# Fitting a nanobody to a DUF448 protein

How do you grip a surface that is partly greasy and partly polar? This site on a DUF448 domain-containing protein from Desulfovibrio mixes hydrophobic side chains with exposed backbone and acidic groups. Covering hydrocarbon is generally favorable, but a polar group that loses its water needs a new partner.

The target sequence: MPRREDDAAPHVPMRMCVICRERRHKATLSRHVKDEQGNLIIDATMTRPGRGWYVCDRPECLTRFAKFRPGARRKGGKNV

The starting nanobody: QVQLQESGGGLVQAGGSLRLSCAASGNISSFLYIGWYRQAPGKEREFVAGILGDLTLYADSVKGRFTISRDNAKNTVYLQMNSLKPEDTAVYYCAARLRGSEDVYWGQGTQVTVSS

This is the structural model for those sequences.
Amino acid sequence: MPRREDDAAPHVPMRMCVICRERRHKATLSRHVKDEQGNLIIDATMTRPGRGWYVCDRPECLTRFAKFRPGARRKGGKNV
Amino acid sequence: QVQLQESGGGLVQAGGSLRLSCAASGNISSFLYIGWYRQAPGKEREFVAGILGDLTLYADSVKGRFTISRDNAKNTVYLQMNSLKPEDTAVYYCAARLRGSEDVYWGQGTQVTVSS
Repeated sequence: MPRREDDAAPHVPMRMCVICRERRHKATLSRHVKDEQGNLIIDATMTRPGRGWYVCDRPECLTRFAKFRPGARRKGGKNV
Repeated sequence: QVQLQESGGGLVQAGGSLRLSCAASGNISSFLYIGWYRQAPGKEREFVAGILGDLTLYADSVKGRFTISRDNAKNTVYLQMNSLKPEDTAVYYCAARLRGSEDVYWGQGTQVTVSS
């Protein structure tokens, strides 16, 4: 009986969804990067330089992602 | 593979409207992402609008003027472009990515020219 570990793709990239914080195959996530104004825009080709934010396509995650603001945290608490 | 065909481009006066269509082969409900990019002469291709799952996304330069939508039964995505400006002049490309793949598919493009 063949085992899937024997067919392993040892370089399957994983990334964390910024909303639910679960690790998922990169190919199931969308990558987003900051534009000049600091807003997140989709990087459909996954080739733009800079830090990427990944999100899964679950409706709960996408709904929350629409209001997500990277790096906009206040000291001592959650805000924005 | 996936084939994308844009239509609806043309010449329009500033302040006018156009609706672009992107017809896809296969079932667009299987796409992780489908949307629009544009490239003006001498510039890099830039994001315009897209659908990611149920989320619609827009570049700041088109918010309030452009609306993206889809019709799954027709395997077609639309870009309604209102209040057009000369700066919107570009070749508009449809782009898509299937779930579980890093491959991106592009259409051949449709020209939009906005005269002042």

Every structure here is predicted, and every change in binding is a computational model's judgment of those structures, not a measurement. Residues are numbered sequentially along each chain, not by an antibody scheme, and belong to the nanobody unless marked as the target's.

The nanobody meets the site with its three binding loops, CDR1, CDR2 and CDR3, and part of its framework. Each variant is built on and compared with the reference, the best design so far, which is initially the starting nanobody.

## The loops around target Ala27, Ile42 and Leu62

What happens with Leu55→Gly in CDR2 and Gly100→Ala in CDR3?

Prediction: The effect is strongly negative, and the reference stays. Leu55 normally rests against target Leu62, while the backbone of Gly100 hydrogen-bonds to that of target Ala27. The variant has no reliable pose. Lost hydrophobic contact could be responsible, as could a new methyl group beside a close backbone pairing.

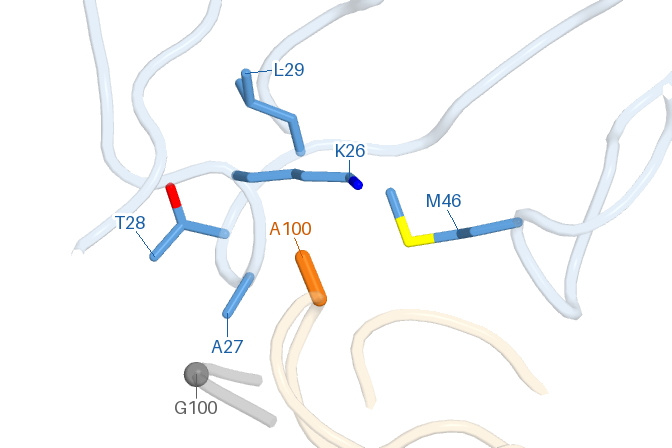
Gly100→Ala laid onto the reference pose, with the old residue in gray, the new in orange, and target residues, including Ala27 and Thr28, in blue. In every panel, a dashed line is a polar contact in that particular model; the text counts only contacts that most of the models share.

What about Leu98→Ile with Gly100→Val, both in CDR3?

Prediction: By the model, this variant is far less likely to bind, and it is dropped. Leu98 only grazes target Ala27, whereas Gly100 bonds to it. With no trustworthy pose the cause is uncertain, but branched valine may not fit where glycine approaches the target so closely.

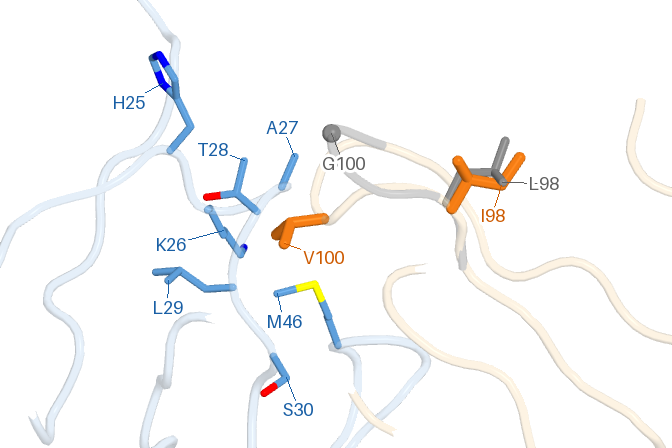
Gly100→Val and Leu98→Ile overlaid on the reference pose near target Lys26, Ala27 and Thr28.

How does Tyr33→Arg in CDR1 fare?

Prediction: The effect is large and negative, so tyrosine stays. Its ring lies against target Ile42 and Ala44, and the model cannot confidently place the arginine variant. A long, positively charged side chain may be a poor match for that patch.

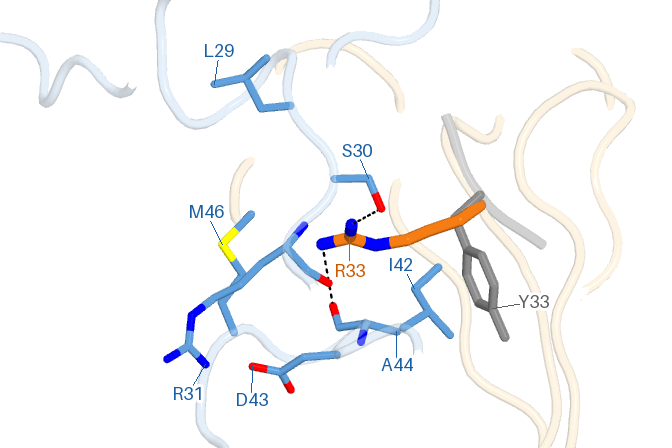
Tyr33→Arg beside target Ser30, Ile42 and Ala44.

What follows from Arg99→Phe and Gly100→Ala in CDR3?

Prediction: Binding becomes far less likely, and neither mutation is kept. Arg99 forms a salt bridge with target Asp57, which phenylalanine cannot do, and the glycine at target Ala27 is replaced again. No dependable pose emerges, and either change could explain the loss.

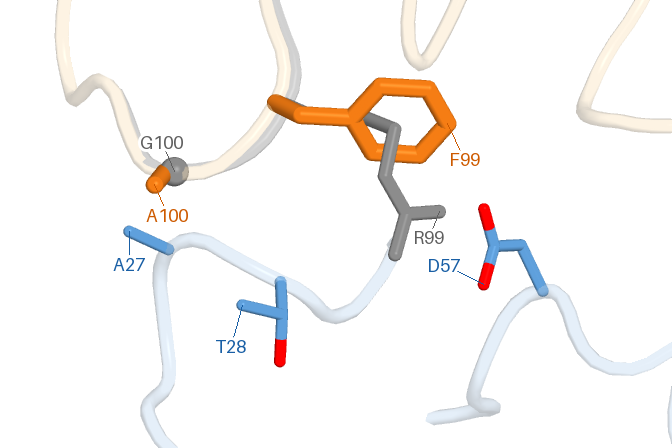
Arg99→Phe and Gly100→Ala laid onto the reference pose by target Ala27, Thr28 and Asp57.

## Along target Asp57, Ile42 and Leu62

What do Leu32→Phe in CDR1 and Leu57→Val in CDR2 do?

Prediction: Their effect is negative, leaving the reference unchanged. Leu32 touches target Asp57, and the larger phenylalanine also reaches target Thr28, Leu29 and Ser30. The shorter Val57, however, loses leucine's steady contact with target Ile42. Covering a largely polar stretch with a ring may not repay that hydrophobic loss.

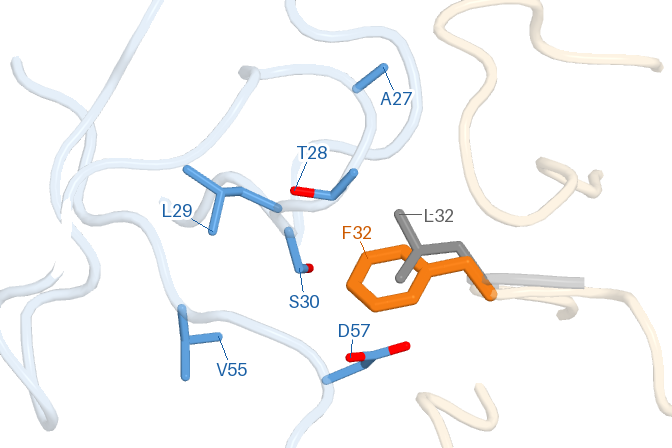
Leu32→Phe among target Thr28, Leu29, Ser30 and Asp57.

Does Asp54→Lys in CDR2 change anything?

Prediction: The effect is about neutral, and Asp54 is retained. Both side chains merely brush target Leu62, which may be why reversing the charge matters so little.

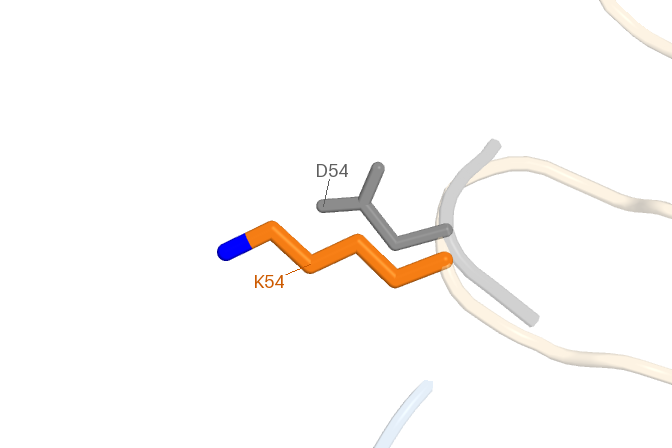
Asp54→Lys, with no target residue near enough to be drawn.

How do Leu32→Tyr in CDR1 and Glu102→Tyr in CDR3 fare together?

Prediction: The model finds this variant less likely to bind, so it is set aside. In the reference, Leu32 meets target Asp57 and Glu102 meets target Ala27. The variant's pose is too uncertain for contacts to say which tyrosine is responsible.

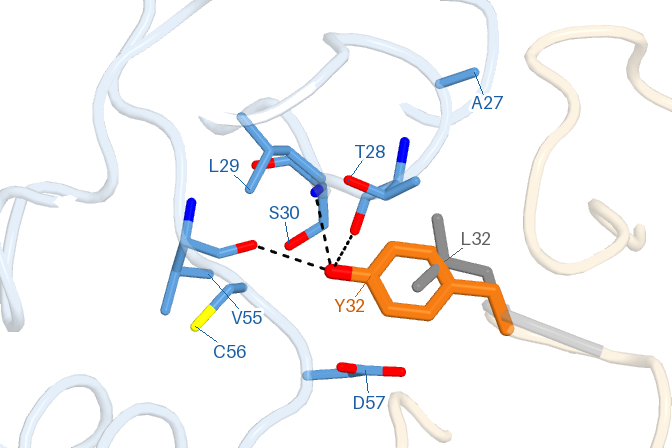
Leu32→Tyr near target Thr28, Ser30 and Asp57.

What comes of Leu57→Ile in CDR2 with Val104→Met in CDR3?

Prediction: A strongly negative effect rules the pair out. Leu57 sits against target Ile42 and Val104 against target Thr45, but the variant has no reliable placement. Both mutations preserve hydrophobic character, which suggests that shape matters at one or both positions.

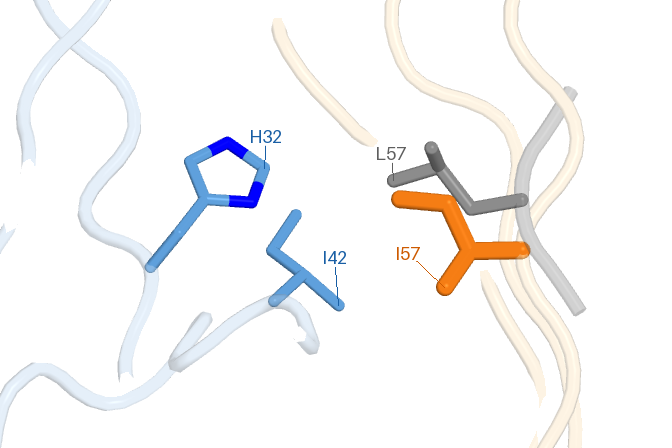
Leu57→Ile next to target His32 and Ile42.

## The target's Ala27 to Ser30 stretch and its neighbors

What does Arg97→Phe do in CDR3?

Prediction: It makes binding far less likely, and arginine stays. Arg97 hydrogen-bonds to the target backbone at Ala27 and Leu29. A phenyl ring cannot donate such bonds, and the model finds no convincing pose, so the arginine probably helps anchor the loop.

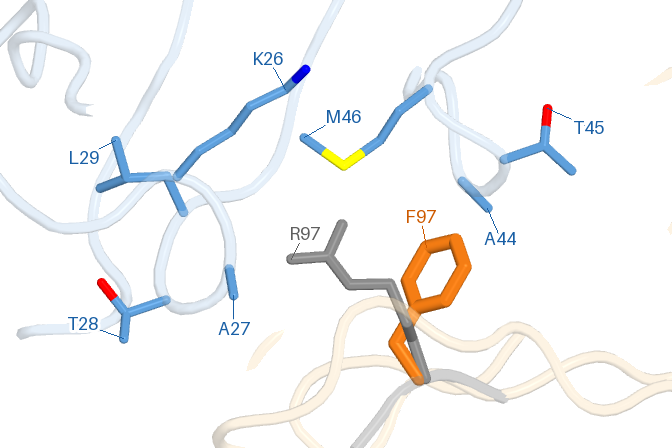
Arg97→Phe superimposed on the reference pose near target Ala27, Leu29 and Met46.

And Gly53→Ser in CDR2?

Prediction: Binding is about as likely as before, and the reference holds. Glycine skims target Leu62, while serine skims both that residue and target Asp57. Elsewhere, Val104 loses contact with target Thr45. There seems to be room for a small side chain but little for it to gain.

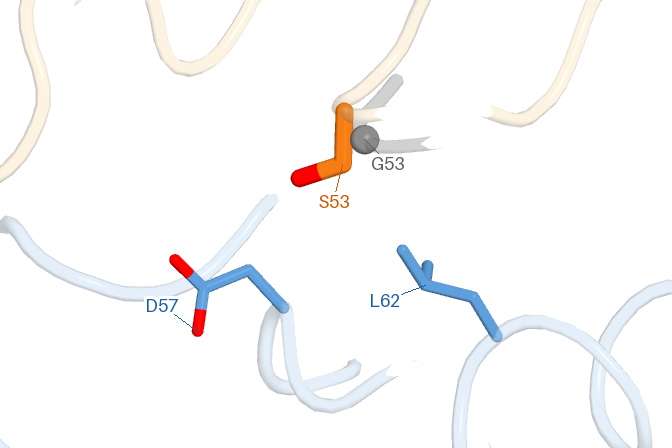
Gly53→Ser with target Asp57 and Leu62.

What is the effect of Leu32→Phe in CDR1 with Leu52→Asn in CDR2?

Prediction: It is strongly negative, and both are discarded. Leu32 adjoins target Asp57, and Leu52 nestles among target Ser30, Ile42 and Leu62. The variant cannot be placed with confidence. Polar asparagine may suit the mostly greasy surroundings of position 52 poorly, though Phe32 could share the blame.

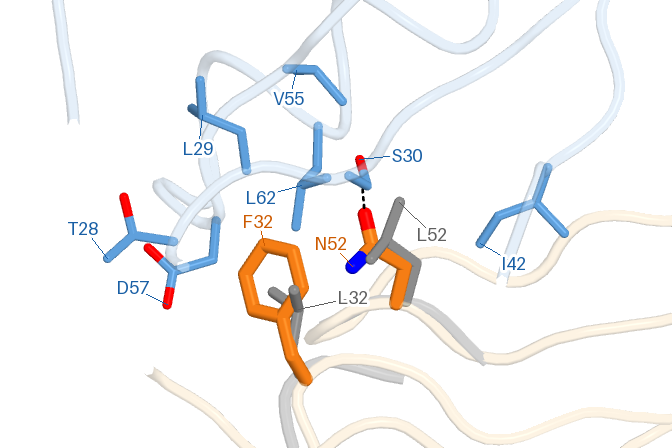
Leu32→Phe and Leu52→Asn facing target Ser30, Ile42, Asp57 and Leu62.

How about Leu32→Val in CDR1 with Leu55→Gly in CDR2?

Prediction: This variant is far less likely to bind and goes no further. The mutations trim the side chains that reach target Asp57 and Leu62, respectively. Lost packing is a plausible cause, although there is no dependable pose to check.

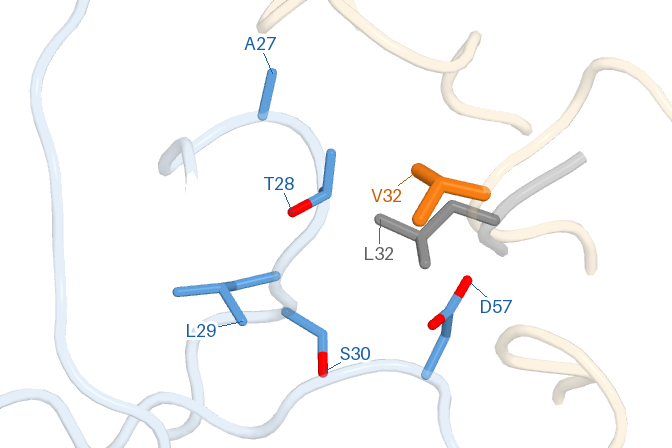
Leu32→Val near target Thr28, Ser30 and Asp57.

What do Leu52→Gly in CDR2 and Arg97→His in CDR3 bring?

Prediction: The effect is sharply negative, so the reference stands. The variant's placement is uncertain. Glycine removes the side chain lying between target Ser30, Ile42 and Leu62, and histidine may be too short to reproduce arginine's bonds to target Ala27 and Leu29.

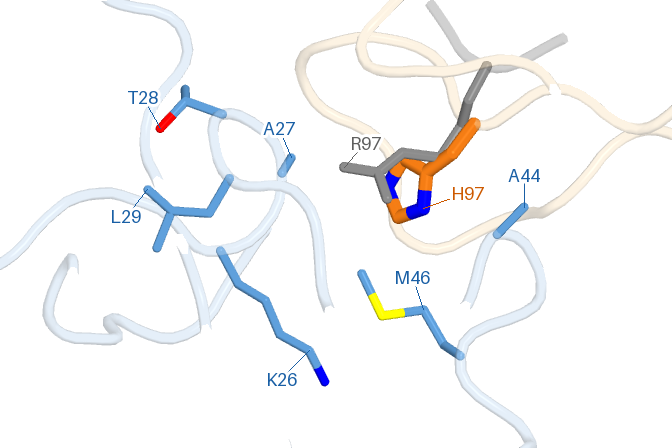
Arg97→His beside target Ala27, Thr28 and Leu29.

## CDR1 and CDR3 near target Ala44 and Met46

What happens with Tyr33→Phe in CDR1 and Glu102→Tyr in CDR3?

Prediction: The effect is positive, and this variant becomes the reference. Phe33 keeps tyrosine's contacts with target Ile42 and Ala44. Where Glu102 touched target Ala27, Tyr102 spreads across target Lys26, Ala27 and Met46, whose nonpolar portions suit an aromatic ring.

That broader packing plausibly helps, although neither mutation is tested alone. Tyr102 also appeared in the unfavorable pairing with Tyr32, a reminder that a pair's outcome need not apply to each member.

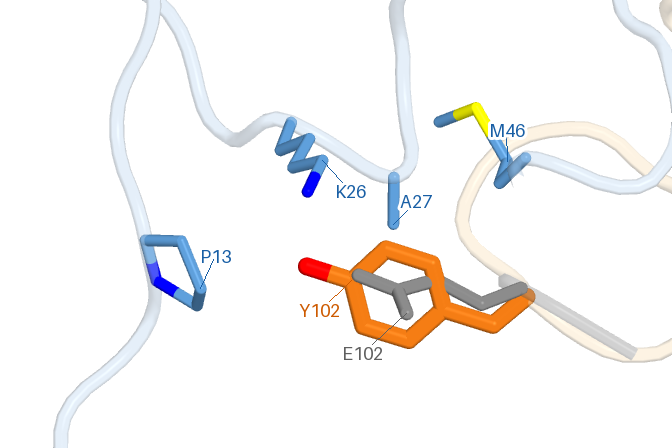
Glu102→Tyr among target Pro13, Lys26, Ala27 and Met46.

How do Leu32→Arg and Phe33→Gly in CDR1 fare?

Prediction: Binding is far less likely, so Leu32 and Phe33 remain. Glycine removes the ring lying on target Ile42 and Ala44. Arginine might in principle pair with target Asp57, leucine's neighbor, but no reliable pose supports that idea or separates the two effects.

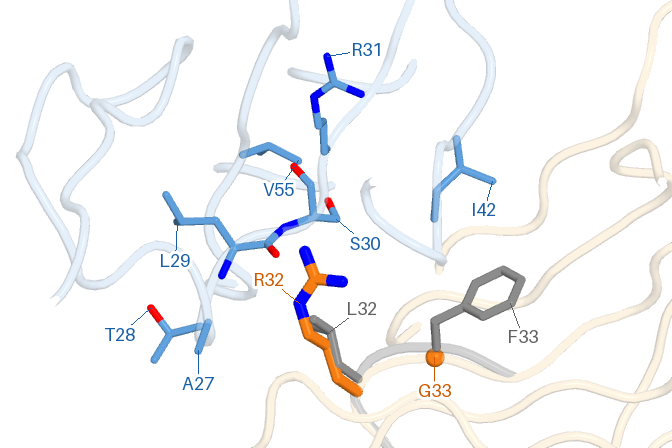
Leu32→Arg and Phe33→Gly laid onto the reference pose near target Leu29, Ser30 and Ile42.

## From the target's Leu62 helix to Ser30

What does Asp54→Ile do in CDR2?

Prediction: By the model, the variant is more likely to bind, and it takes over as the reference. Asp54 has no steady target contact in the preceding design, whereas isoleucine settles against target Pro59 and Leu62. Since lysine made little difference here, the gain probably comes from hydrophobic packing on the helix more than from removing a negative charge.

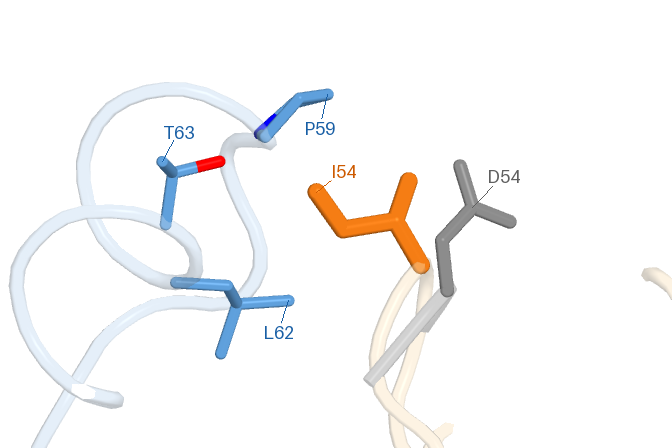
Asp54→Ile alongside target Pro59, Leu62 and Thr63.

What about Leu52→Gln in the same loop?

Prediction: The effect is negative, and leucine is kept. Glutamine hydrogen-bonds to target Ser30 and His32 and still lies against target Ser30 and Leu62, but it gives up leucine's contact with target Ile42. The new bonds may not cover that loss and the cost of stripping water from an amide.

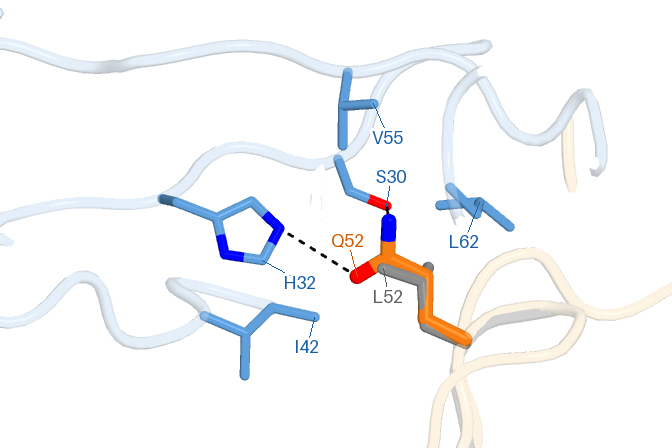
Leu52→Gln among target Ser30, His32, Ile42 and Leu62.

What results from Leu52→Phe with Leu57→Asp, both in CDR2?

Prediction: The pair is far less likely to bind and is not adopted. Phe52 keeps leucine's partners and adds target Leu29, Val55, Cys56 and Asp57. The nanobody's Asp57 still touches target Ile42, bonds to its backbone and reaches target Ile41.

Elsewhere, Leu32 gains target Thr28 and Leu55 gains target Phe65. In the framework, Tyr37 shifts its packing from target Ala44 to Thr45, and Asp60 loses its hydrogen bond to target Asn39. The added contacts do not explain the outcome, but crowding by the ring or a partly buried charge might.

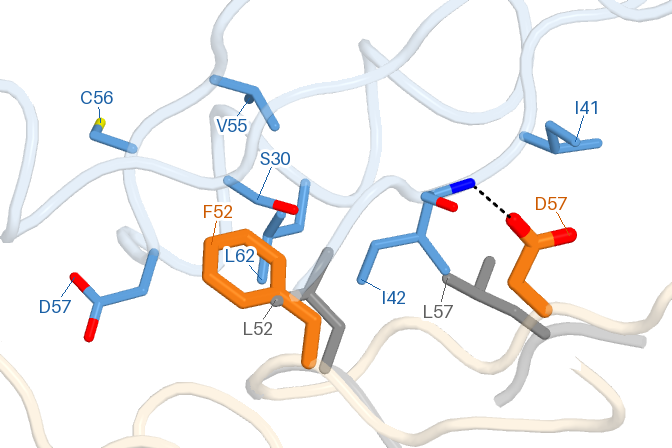
Leu52→Phe and Leu57→Asp facing target Ile41, Ile42, Val55 and Leu62.

How do Phe33→Glu in CDR1 and Asp103→Tyr in CDR3 fare?

Prediction: The effect is positive, and both mutations join the reference. Glu33 gives up phenylalanine's contact with target Ile42, keeps target Ala44 and adds a hydrogen bond to target Ser30. Position 103 has no steady target contact before or after.

Around them, Ile54 trades target Pro59 for Thr63, Asp60 gains target Gln37, and Val104 gains target Ala44. Tyr37 stops packing against target Ala44, and Leu52 leaves target Ile42. The new hydrogen bond may contribute, but these shifts and the paired mutation leave the credit uncertain.

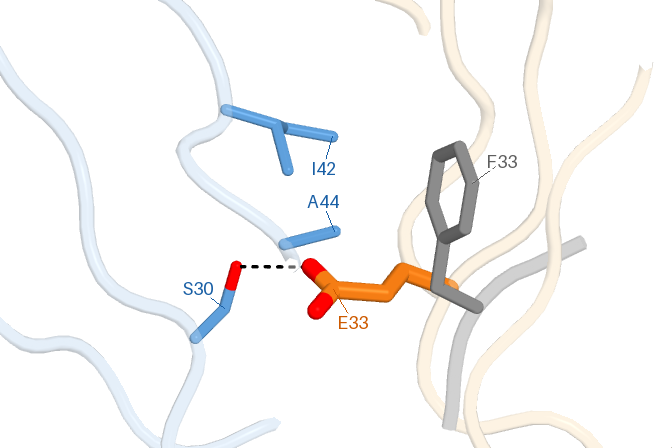
Phe33→Glu beside target Ser30, Ile42 and Ala44.

## The whole interface

The best design carries Tyr33→Glu, Asp54→Ile, Glu102→Tyr and Asp103→Tyr. By the model, it is far more likely to bind than the starting nanobody, and its interface is predicted with confidence.

Its sequence: QVQLQESGGGLVQAGGSLRLSCAASGNISSFLEIGWYRQAPGKEREFVAGILGILTLYADSVKGRFTISRDNAKNTVYLQMNSLKPEDTAVYYCAARLRGSYYVYWGQGTQVTVSS

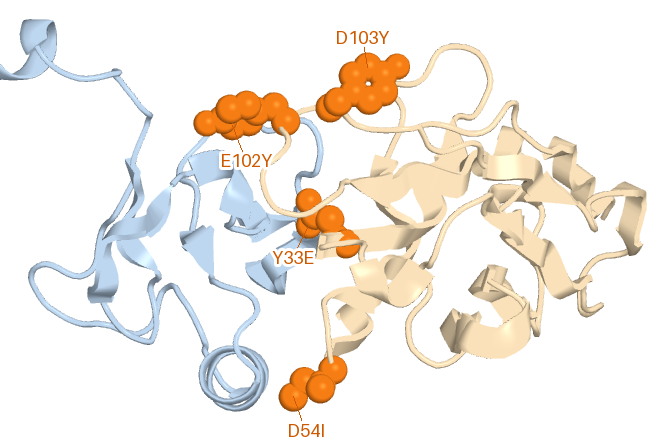
The final complex, with the target in pale blue, the nanobody in pale orange, and side chains that differ from the start as orange spheres.

## What this target wants from a binder

In CDR3, the predictions favor keeping the polar anchors: Arg97 bonding to the target backbone at Ala27 and Leu29, Gly100 pairing with target Ala27, and Arg99 forming a salt bridge with target Asp57. The evidence is clearest for Arg97, the only one mutated alone.

Around those anchors, they favor well-fitted hydrophobic side chains. Leu52 and Ile54 cover target Leu62, Leu55 now meets target Phe65 and Ala66, and Leu57 joins framework Phe47 on target Ile42. Aromatic Tyr102 lies over target Lys26, Ala27 and Met46, and Val104 over target Ala44 and Thr45. Position 33 accommodates either a ring or, alongside Tyr103, a glutamate that bonds to target Ser30.

The predictions disfavor arginine at 33, phenylalanine at 97 and glutamine at 52. Every variant replacing Leu32, Leu55, Leu57 or Gly100 also fares worse, though always with a second mutation present. Extra bulk or hydrogen bonds are no guarantee of improvement here. The clearest predicted gain from a single mutation comes from giving an idle position a hydrophobic side chain that reaches a hydrophobic patch on the target.